Q: The target is phosphopantetheine adenylyltransferase from the Terrabacteria group: MKRALCPGTFDPVTNGHLDIIERAAGLFDELVVAVALSADKGSGPLFSLDERCQFIRNAVAHLPNVSVEPFDTLLVDLAQRLDAHVIIKGLRAVTDFEREFQMAQLNYRLDPDIETMFIMSIPEYAYLSSSAVKEIAKHGGDVRGLVPDEVCQALAERLKRPR

The starting minibinder is: SDADRSAAERMTRGMASVVDELGVGPDDELVLTAESARAIVDAFEDDPDPDDDPLYRGARTLADELERLEAAFDVDLELVYAKRSIIILVRFR

Co-folded model of the target and the binder:
Amino acid sequence: MKRALCPGTFDPVTNGHLDIIERAAGLFDELVVAVALSADKGSGPLFSLDERCQFIRNAVAHLPNVSVEPFDTLLVDLAQRLDAHVIIKGLRAVTDFEREFQMAQLNYRLDPDIETMFIMSIPEYAYLSSSAVKEIAKHGGDVRGLVPDEVCQALAERLKRPR
Amino acid sequence: SDADRSAAERMTRGMASVVDELGVGPDDELVLTAESARAIVDAFEDDPDPDDDPLYRGARTLADELERLEAAFDVDLELVYAKRSIIILVRFR
């Protein structure tokens, strides 16, 4: 049985992320979407870990072989715990190959039984990121079609304009 | 514009062209390396206008990008078409 991990912060999950998750779900017996606690980004992520996980769970409910797992350890430690041997990452037009290959090399050095696989984004989502979505929503822009409807509503509520 | 295209975009477009021109079906798989992409390019050595052929253009783009990335990052790369997806596998030297 082949199990893969799809890691990320997902703050929030976008339709670009979900496209990669759906494609990966078609390639493996099981896919675990691994949600990182967070790296420091000044004030931290916009959504809590539980919120980010729940957005994904709701969005992938139609995919019976996909589960969601939060983690705050090294990704390879999670992979070993779950007996997963493939890390899947999406590649967008703005992806930094140097950083991605360096991270893949470090994971390989820590556990040579783990491979990294990149799935190419479709052109529609080539420039879509959580940061771009948050920037659009912060200025009152419409993010429908870029994120799940639940996420669209959550962004509007969380980023209410000041009185 | 071509100035805004990334290596990822160029590789995606090149692989799509090669898959289409070789008639690889949606349930089939294709694996390309820098070497096999270059071999496709070399098969056009006697063609006076190879740039007219989408297979040549796609394979040349893939060979050029894979060779550049492999040299820059000291890796071996495989491009895989499977399940209607284009995938990059990274092998460390």
């Amino acid at each position: 049985m082949k199990r893969a991990l799809c890691p990320g912060t997902f703050d929030p999950v976008t339709n670009g992320h979900l496209d990669i998750i759906e494609r990966a779900a078609g390639l493996f017996d099981e896919l675990v979407v691994a949600v990182a606690l967070s790296a420091d980004k000044g004030s931290g992520p916009l959504f809590s870990l539980d919120e980010r996980c729940q957005f994904i769970r709701n969005a992938v409910a139609h995919l019976p072989n996909v589960s969601v797992e939060p983690f705050d350890t090294l990704l390879v430690d999670l992979a070993q715990r779950l007996d997963a041997h493939v890390i899947i990452k999406g590649l967008r037009a703005v992806t930094d190959f140097e950083r991605e290959f360096q991270m893949a090399q470090l994971n390989y050095r820590l556990d040579p039984d783990i491979e990294t696989m990149f799935i190419m984004s479709i052109p529609e989502y080539a420039y879509l990121s959580s940061s771009a979505v948050k920037e659009i929503a912060k200025h009152g822009g419409d993010v429908r079609g870029l994120v799940p409807d639940e996420v669209c509503q959550a962004l509007a509520e969380r980023l209410k304009r000041p009185r | 514009s071509d100035a805004d295209r990334s290596a990822a975009e160029r590789m995606t477009r090149g692989m799509a062209s090669v898959v289409d021109e070789l008639g690889v079906g949606p349930d089939d798989e294709l694996v390309l390396t820098a070497e096999s992409a270059r071999a496709i390019v070399d098969a056009f050595e006697d063609d006076p206008d190879p740039d007219d052929d989408p297979l040549y253009r796609g394979a040349r783009t893939l060979a050029d990008e894979l060779e550049r990335l492999e040299a820059a990052f000291d890796v071996d790369l495989e491009l895989v078409y499977a399940k209607r997806s284009i995938i990059i596998l990274v092998r460390f030297r």

All structures and binding changes here are computer predictions, not laboratory measurements.

The first step pairs p.Phe73Ala with p.Leu89Ser. The binder's helical Phe73 rests on target Glu98 and Phe101, and its strand residue Leu89 on target Met117. Are these swaps predicted to help, hurt or be neutral?

A: Neutral, so the starting design remains the incumbent. Ala73 still reaches target Phe101, while Ser89 only grazes the target's strand. Neither large side chain seems essential here.

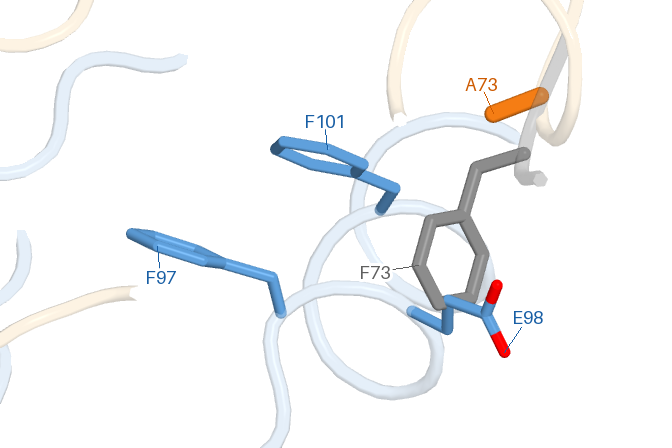
Swap p.Phe73Ala near target Phe97, Glu98 and Phe101, with the old side chain gray, the new one orange and target residues blue. Only one of the repeated predictions is pictured each time, with dashes for its possible hydrogen bonds; the discussion ignores those that don't recur across predictions.

Q: The binder's Ser85 hydrogen-bonds to target Arg23, and its Ile86 lies against target Met120, backbone bonded to backbone. Is predicted binding tighter or looser after p.Ser85Asp and p.Ile86Met?

A: Much looser. Asp85 gains a salt bridge to target Arg23, but Met86 loses the backbone bond. A charge pair probably cannot make up for weakened strand pairing.

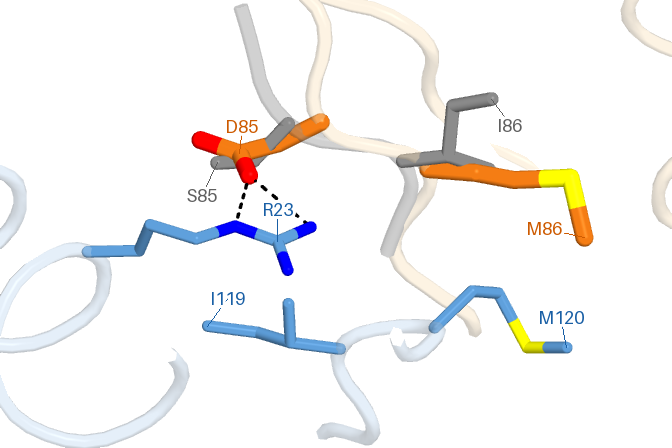
Swaps p.Ile86Met and p.Ser85Asp beside target Arg23, Ile119 and Met120.

Q: The binder's Glu9 touches target Ala93 and hydrogen-bonds to target Tyr127. Is p.Glu9Gln, with p.Phe73Arg at the Glu98 and Phe101 contact, a predicted help or hindrance?

A: A hindrance. Gln9 lets go of target Tyr127, and Arg73 pairs with target Glu98 but leaves Phe101. Hydrogen bonds to target Arg23 and Met120 also disappear, likely outweighing the salt bridge.

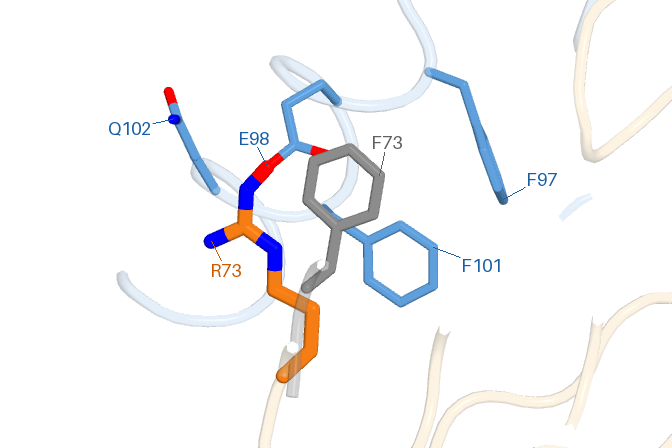
Swap p.Phe73Arg near target Phe97, Glu98, Phe101 and Gln102.

Q: Do p.Thr12Leu, where the binder's first helix meets target Met120, and p.Ser85Gly, at the bond to target Arg23, push predicted affinity up or down?

A: Down. Leu12 reaches nothing new, and Gly85 has no hydroxyl for target Arg23. Glycine may also make the strand too flexible.

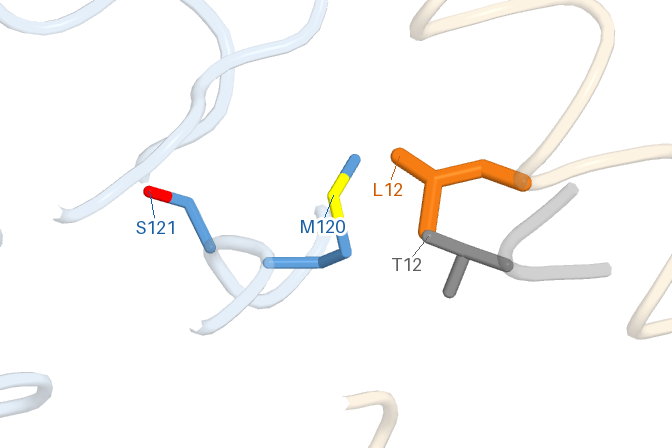
Swap p.Thr12Leu beside target Met120 and Ser121.

Q: The binder's loop residue Lys83 leans on target Leu27, and its Arg91 forms a salt bridge with target Glu115. With p.Lys83Val and p.Arg91Lys, is it expected to bind better or worse than the incumbent?

A: Worse. Val83 keeps its contact, but Lys91 finds no steady partner, perhaps because lysine is shorter. The binder's Arg84 also loses its backbone bond to target Arg23.

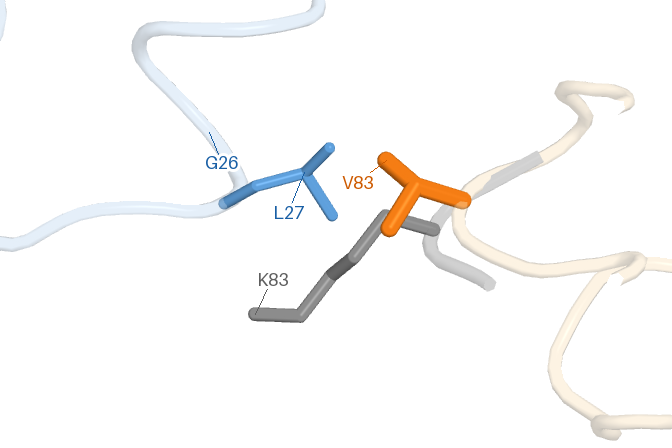
Swap p.Lys83Val beside target Gly26 and Leu27.

Q: How do the predictions rate p.Phe73Tyr, against target Glu98 and Phe101, with p.Ile86Ala, against target Met120?

A: They help, making this the new incumbent. Both positions keep their contacts, and the binder's Met15 now reaches target Met120, though Ser85 loses its bond to target Arg23. The small alanine may let the first helix settle closer, but either swap could be responsible.

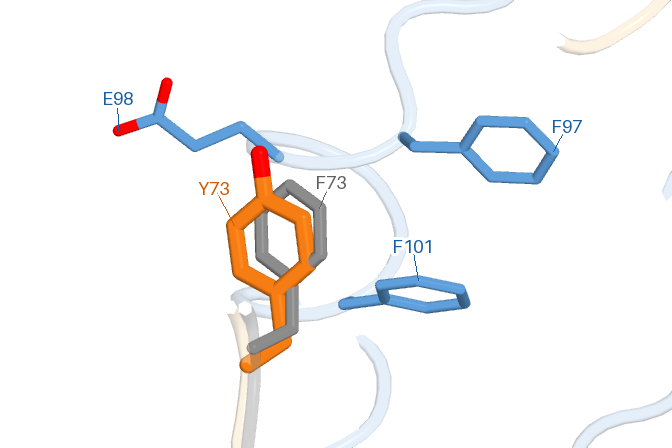
Swap p.Phe73Tyr near target Phe97, Glu98 and Phe101.

Q: At those same contacts, do p.Tyr73Phe and p.Ala86Phe make modelled binding tighter or looser?

A: Looser. Both rings touch the same partners, but the binder's Thr12 and Met15 lose target Met120, and its Ala8 loses target Leu91. Bulk at position 86 plausibly holds that helix away.

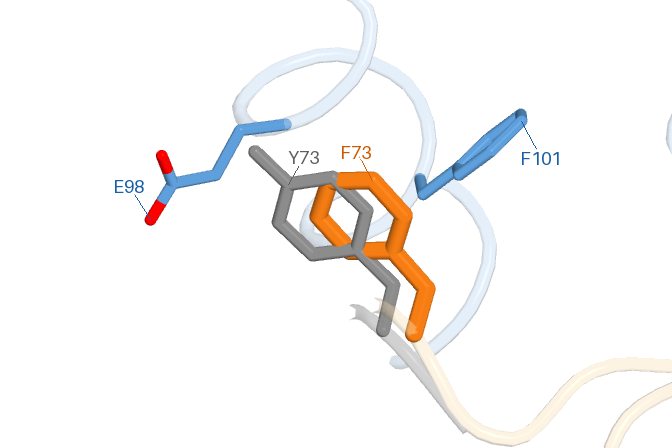
Swap p.Tyr73Phe beside target Glu98 and Phe101.

Q: The binder's Leu69 touches target Phe97 and Phe101. Its Ile88 sits among target Phe97, Phe118 and Met120, bonding to the Phe118 backbone. What is the computed verdict on p.Leu69Val with p.Ile88Tyr?

A: A major hindrance. Both lose target Phe97, and the binder shifts, with Tyr88 now bonding to the backbone of target Met120. Tyrosine is probably too large to fit with the original strand alignment.

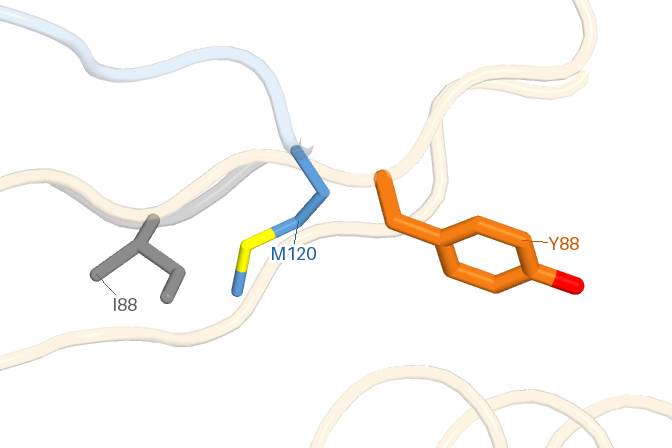
Swap p.Ile88Tyr near target Met120, with the old binder laid onto the new pose.

Q: The binder's Tyr73 covers target Glu98 and Phe101, while its Ser85 now just brushes target Arg23. Which way do p.Tyr73Glu and p.Ser85Gln move predicted affinity?

A: Far down. Gln85 hydrogen-bonds to target Arg23 and touches Leu27, but Glu73 puts a negative charge beside target Glu98. Repulsion is a likely contributor, and the binder's Ile88 also slips off target Phe97.

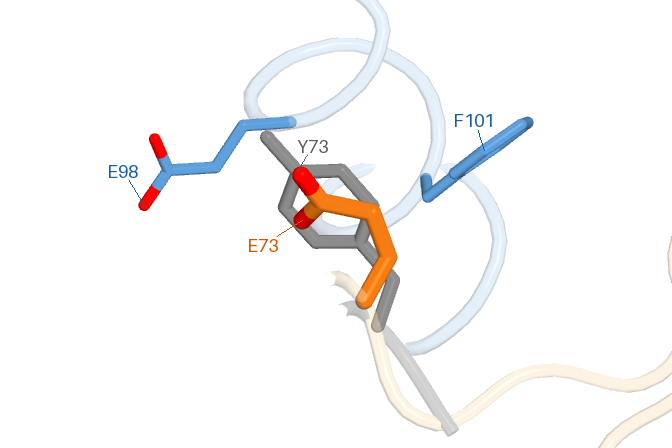
Swap p.Tyr73Glu beside target Glu98 and Phe101.

Q: The binder's Arg91 pairs with target Glu115, and its Phe92 lies along target Ala104, Gln105 and Tyr108. Would p.Arg91Leu with p.Phe92Ser be predicted to bind better or worse?

A: Far worse. Leu91 cannot form the salt bridge, and Ser92 gives up target Ala104 while hydrogen-bonding to Gln105. Together they probably loosen this end of the strand, despite new binder contacts with target Glu98.

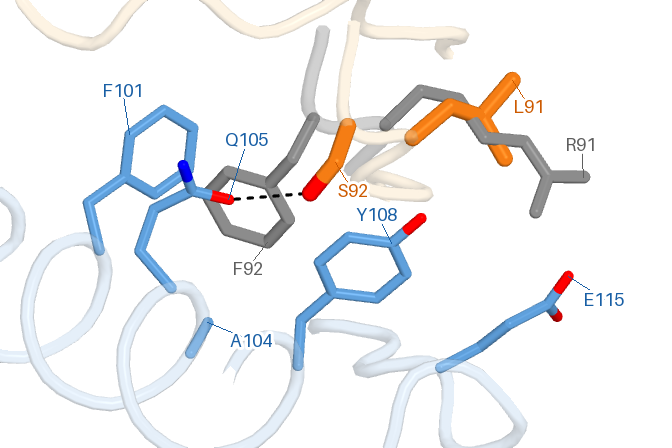
Swaps p.Phe92Ser and p.Arg91Leu near target Ala104, Gln105, Tyr108 and Glu115.

Q: Take p.Ser85Thr, at the faint contact with target Arg23, and p.Phe92Gln, on that same target helix. Do they help or hurt in the prediction?

A: They are neutral, and the incumbent stays. Thr85 rests against target Arg23, and Gln92 still covers target Gln105 and Tyr108. Position 92 apparently can do without a ring.

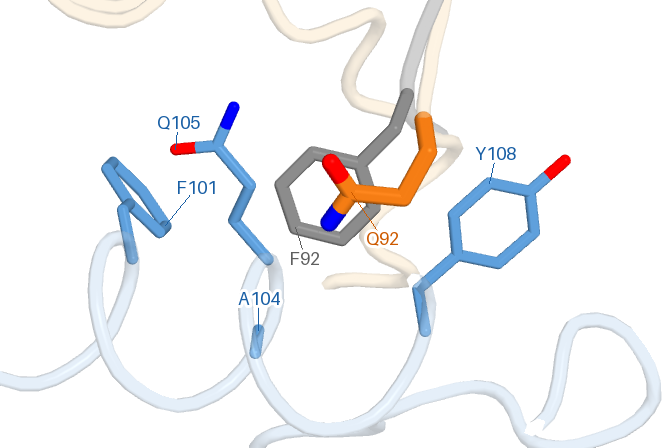
Swap p.Phe92Gln near target Phe101, Ala104, Gln105 and Tyr108.

Q: The binder's Ala7 touches target Phe97, as does its Ile88, which pairs with target Phe118. Is binding expected to tighten or loosen with p.Ala7Leu and p.Ile88Pro?

A: It loosens greatly. Leu7 keeps its contact, but Pro88 loses the backbone bond and the binder shifts. Proline has no amide hydrogen to donate, which likely breaks the strand pairing.

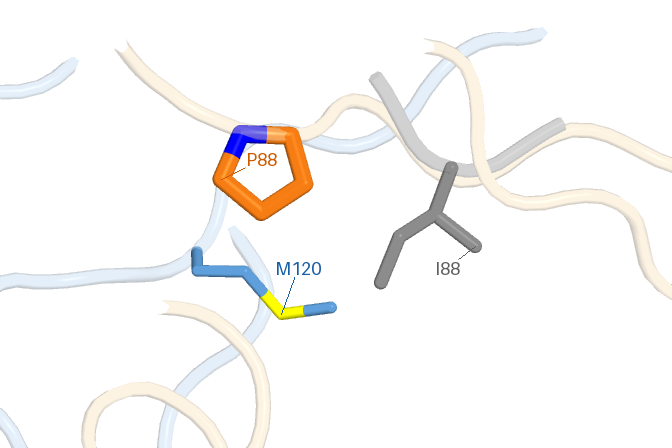
Swap p.Ile88Pro near target Met120, with the old binder laid onto the new pose.

Q: The binder's Thr12 touches target Met120, and its Ile87 touches target Leu27 and Met117. Are p.Thr12Ile and p.Ile87Phe a predicted help or hindrance?

A: A help, and both join the incumbent. Ile12 adds target Leu91 and Arg92, while Phe87 adds target Ile119. Fuller nonpolar packing is the likely reason, though the credit cannot be divided. Binder Arg68 also pairs with target Glu98, and Ser85 regains its bond to target Arg23.

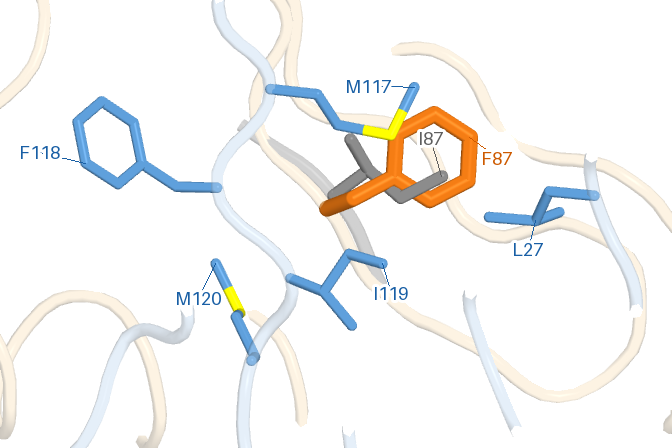
Swap p.Ile87Phe near target Leu27, Met117 and Ile119.

Q: The binder's Val19 has no lasting target contact, while its Ile88 now packs against target Phe97 and Met120. Do p.Val19Ile and p.Ile88Leu raise or lower computed affinity?

A: Neither, it seems. Ile19 stays out of contact. Leu88 keeps the backbone bond and trades target Met120 for Phe101 and Phe118, apparently an even exchange.

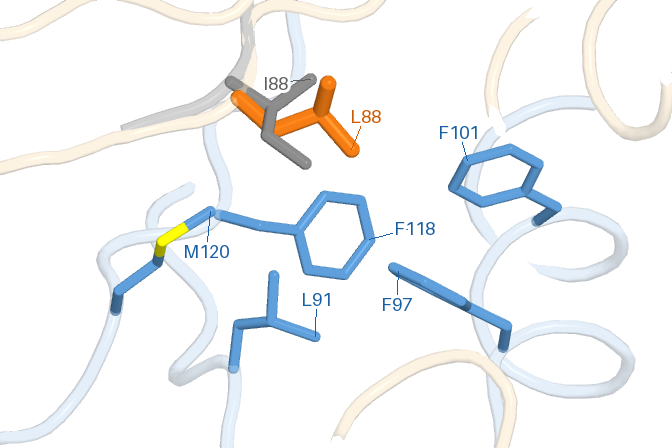
Swap p.Ile88Leu among target Phe97, Phe101, Phe118 and Met120.

Q: The binder's Leu69 sits on target Phe97 and Phe101, and its Tyr73 now hydrogen-bonds to target Glu98 while covering Phe101. Is p.Leu69Tyr with p.Tyr73Leu modelled to bind better or worse than the incumbent?

A: Worse. Tyr69 takes over the bond to target Glu98, and Leu73 touches only target Phe101. The same partners remain engaged, so the contacts do not explain the drop.

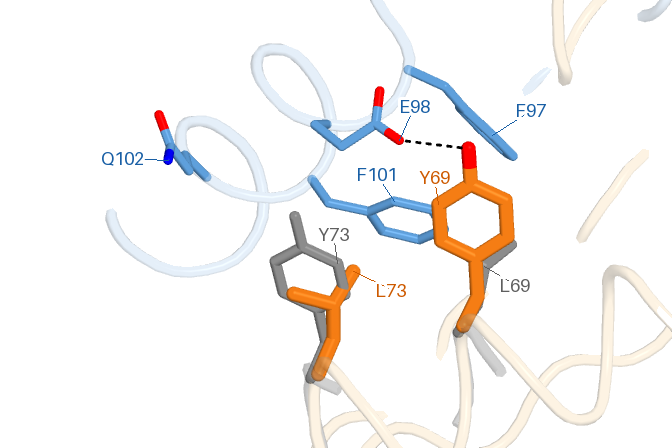
Swaps p.Leu69Tyr and p.Tyr73Leu near target Phe97, Glu98, Phe101 and Gln102.

Q: The binder's Arg84 bonds through its backbone to target Arg23, and its Phe92 lies on target Ala104, Gln105 and Tyr108. How are p.Arg84Lys and p.Phe92Tyr predicted to rate?

A: They hurt. Lys84 keeps the bond, while Tyr92 loses target Ala104. Gln92 lost it too with no evident penalty, so the cause is unclear.

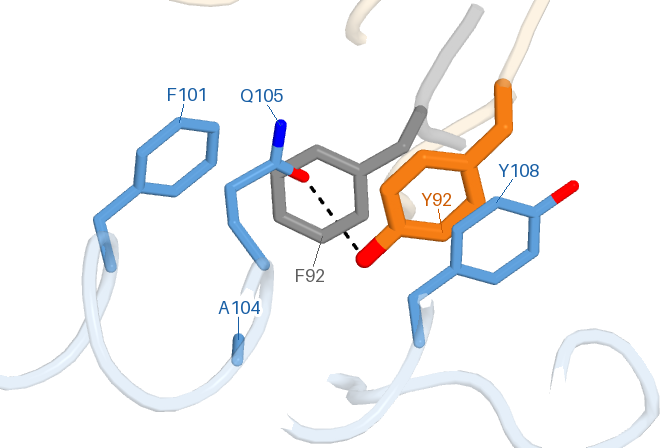
Swap p.Phe92Tyr near target Phe101, Ala104, Gln105 and Tyr108.

Q: The binder's Ser6 hydrogen-bonds to the backbone of target Ala93. Is predicted binding tighter or looser with p.Ser6Thr, plus p.Ile88Leu against target Phe97 and Met120?

A: Neither, really. Thr6 keeps the bond, presumably through its own hydroxyl, and Leu88 repacks as before.

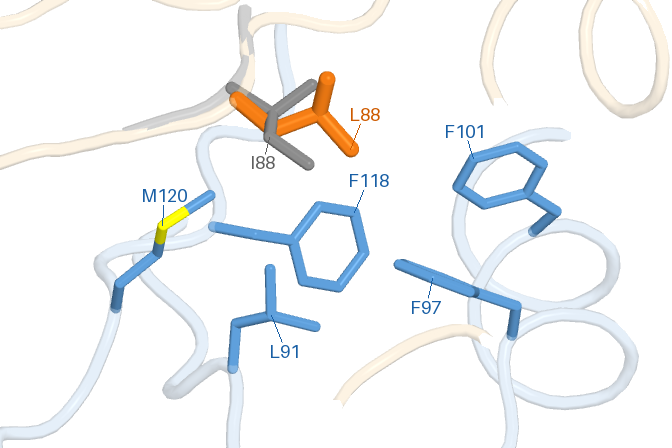
Swap p.Ile88Leu near target Leu91, Phe97, Phe101, Phe118 and Met120.

Q: The binder's Ala82 scarcely meets target Leu27. What is the predicted verdict on p.Ala82Arg, with p.Ile88Leu at the same site?

A: Neither help nor hindrance. Arg82 hardly engages the target either, and Leu88 again settles among the target's phenylalanines, suggesting that leucine and isoleucine are interchangeable here.

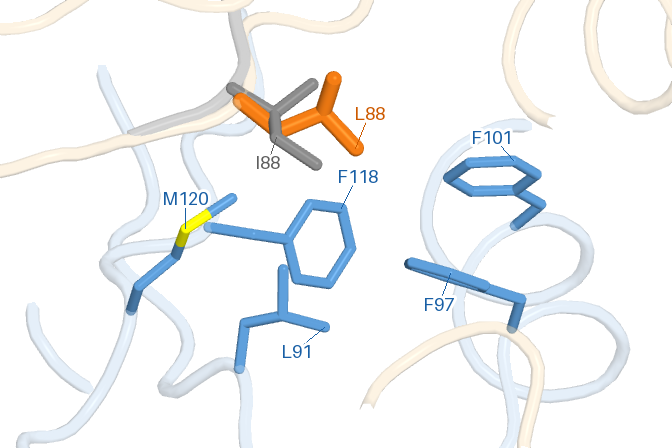
Swap p.Ile88Leu beside target Phe97, Phe101 and Phe118.

Q: Which design comes out best?

A: The incumbent carrying p.Thr12Ile, p.Phe73Tyr, p.Ile86Ala and p.Ile87Phe has a confidently modelled interface and is predicted to bind better than the start: SDADRSAAERMIRGMASVVDELGVGPDDELVLTAESARAIVDAFEDDPDPDDDPLYRGARTLADELERLEAAYDVDLELVYAKRSAFILVRFR

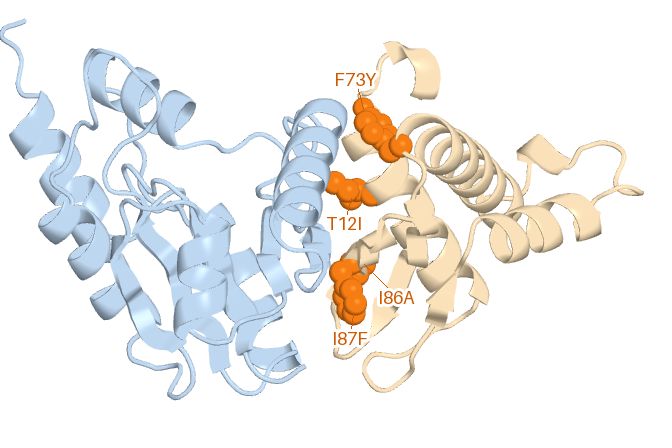
The whole final complex, with the target pale blue, the binder pale orange and side chains that differ from the start as orange spheres.

Q: What does this target want from a binder?

A: The predictions favor a strand whose positions 86, 88 and 90 pair with the backbone of target Met120, Phe118 and Thr116. They lean toward a small residue at binder position 86, phenylalanine at 87 and isoleucine or leucine at 88.

On the binder's helices, they favor isoleucine at 12 near target Leu91 and Met120, leucine at 69 on target Phe97 and Phe101, and tyrosine at 73 beside target Glu98. At the edges, serine or threonine suits binder position 85, and phenylalanine or glutamine suits 92. Binder Glu9 and Arg91 seem worth keeping, although the latter's salt bridge is not a steady feature of the final model.

The predictions disfavor proline or tyrosine at binder position 88, bulk at 86, charge at 73, and salt bridges gained at the cost of strand pairing. Because the swaps come in pairs, each single-position preference remains an inference.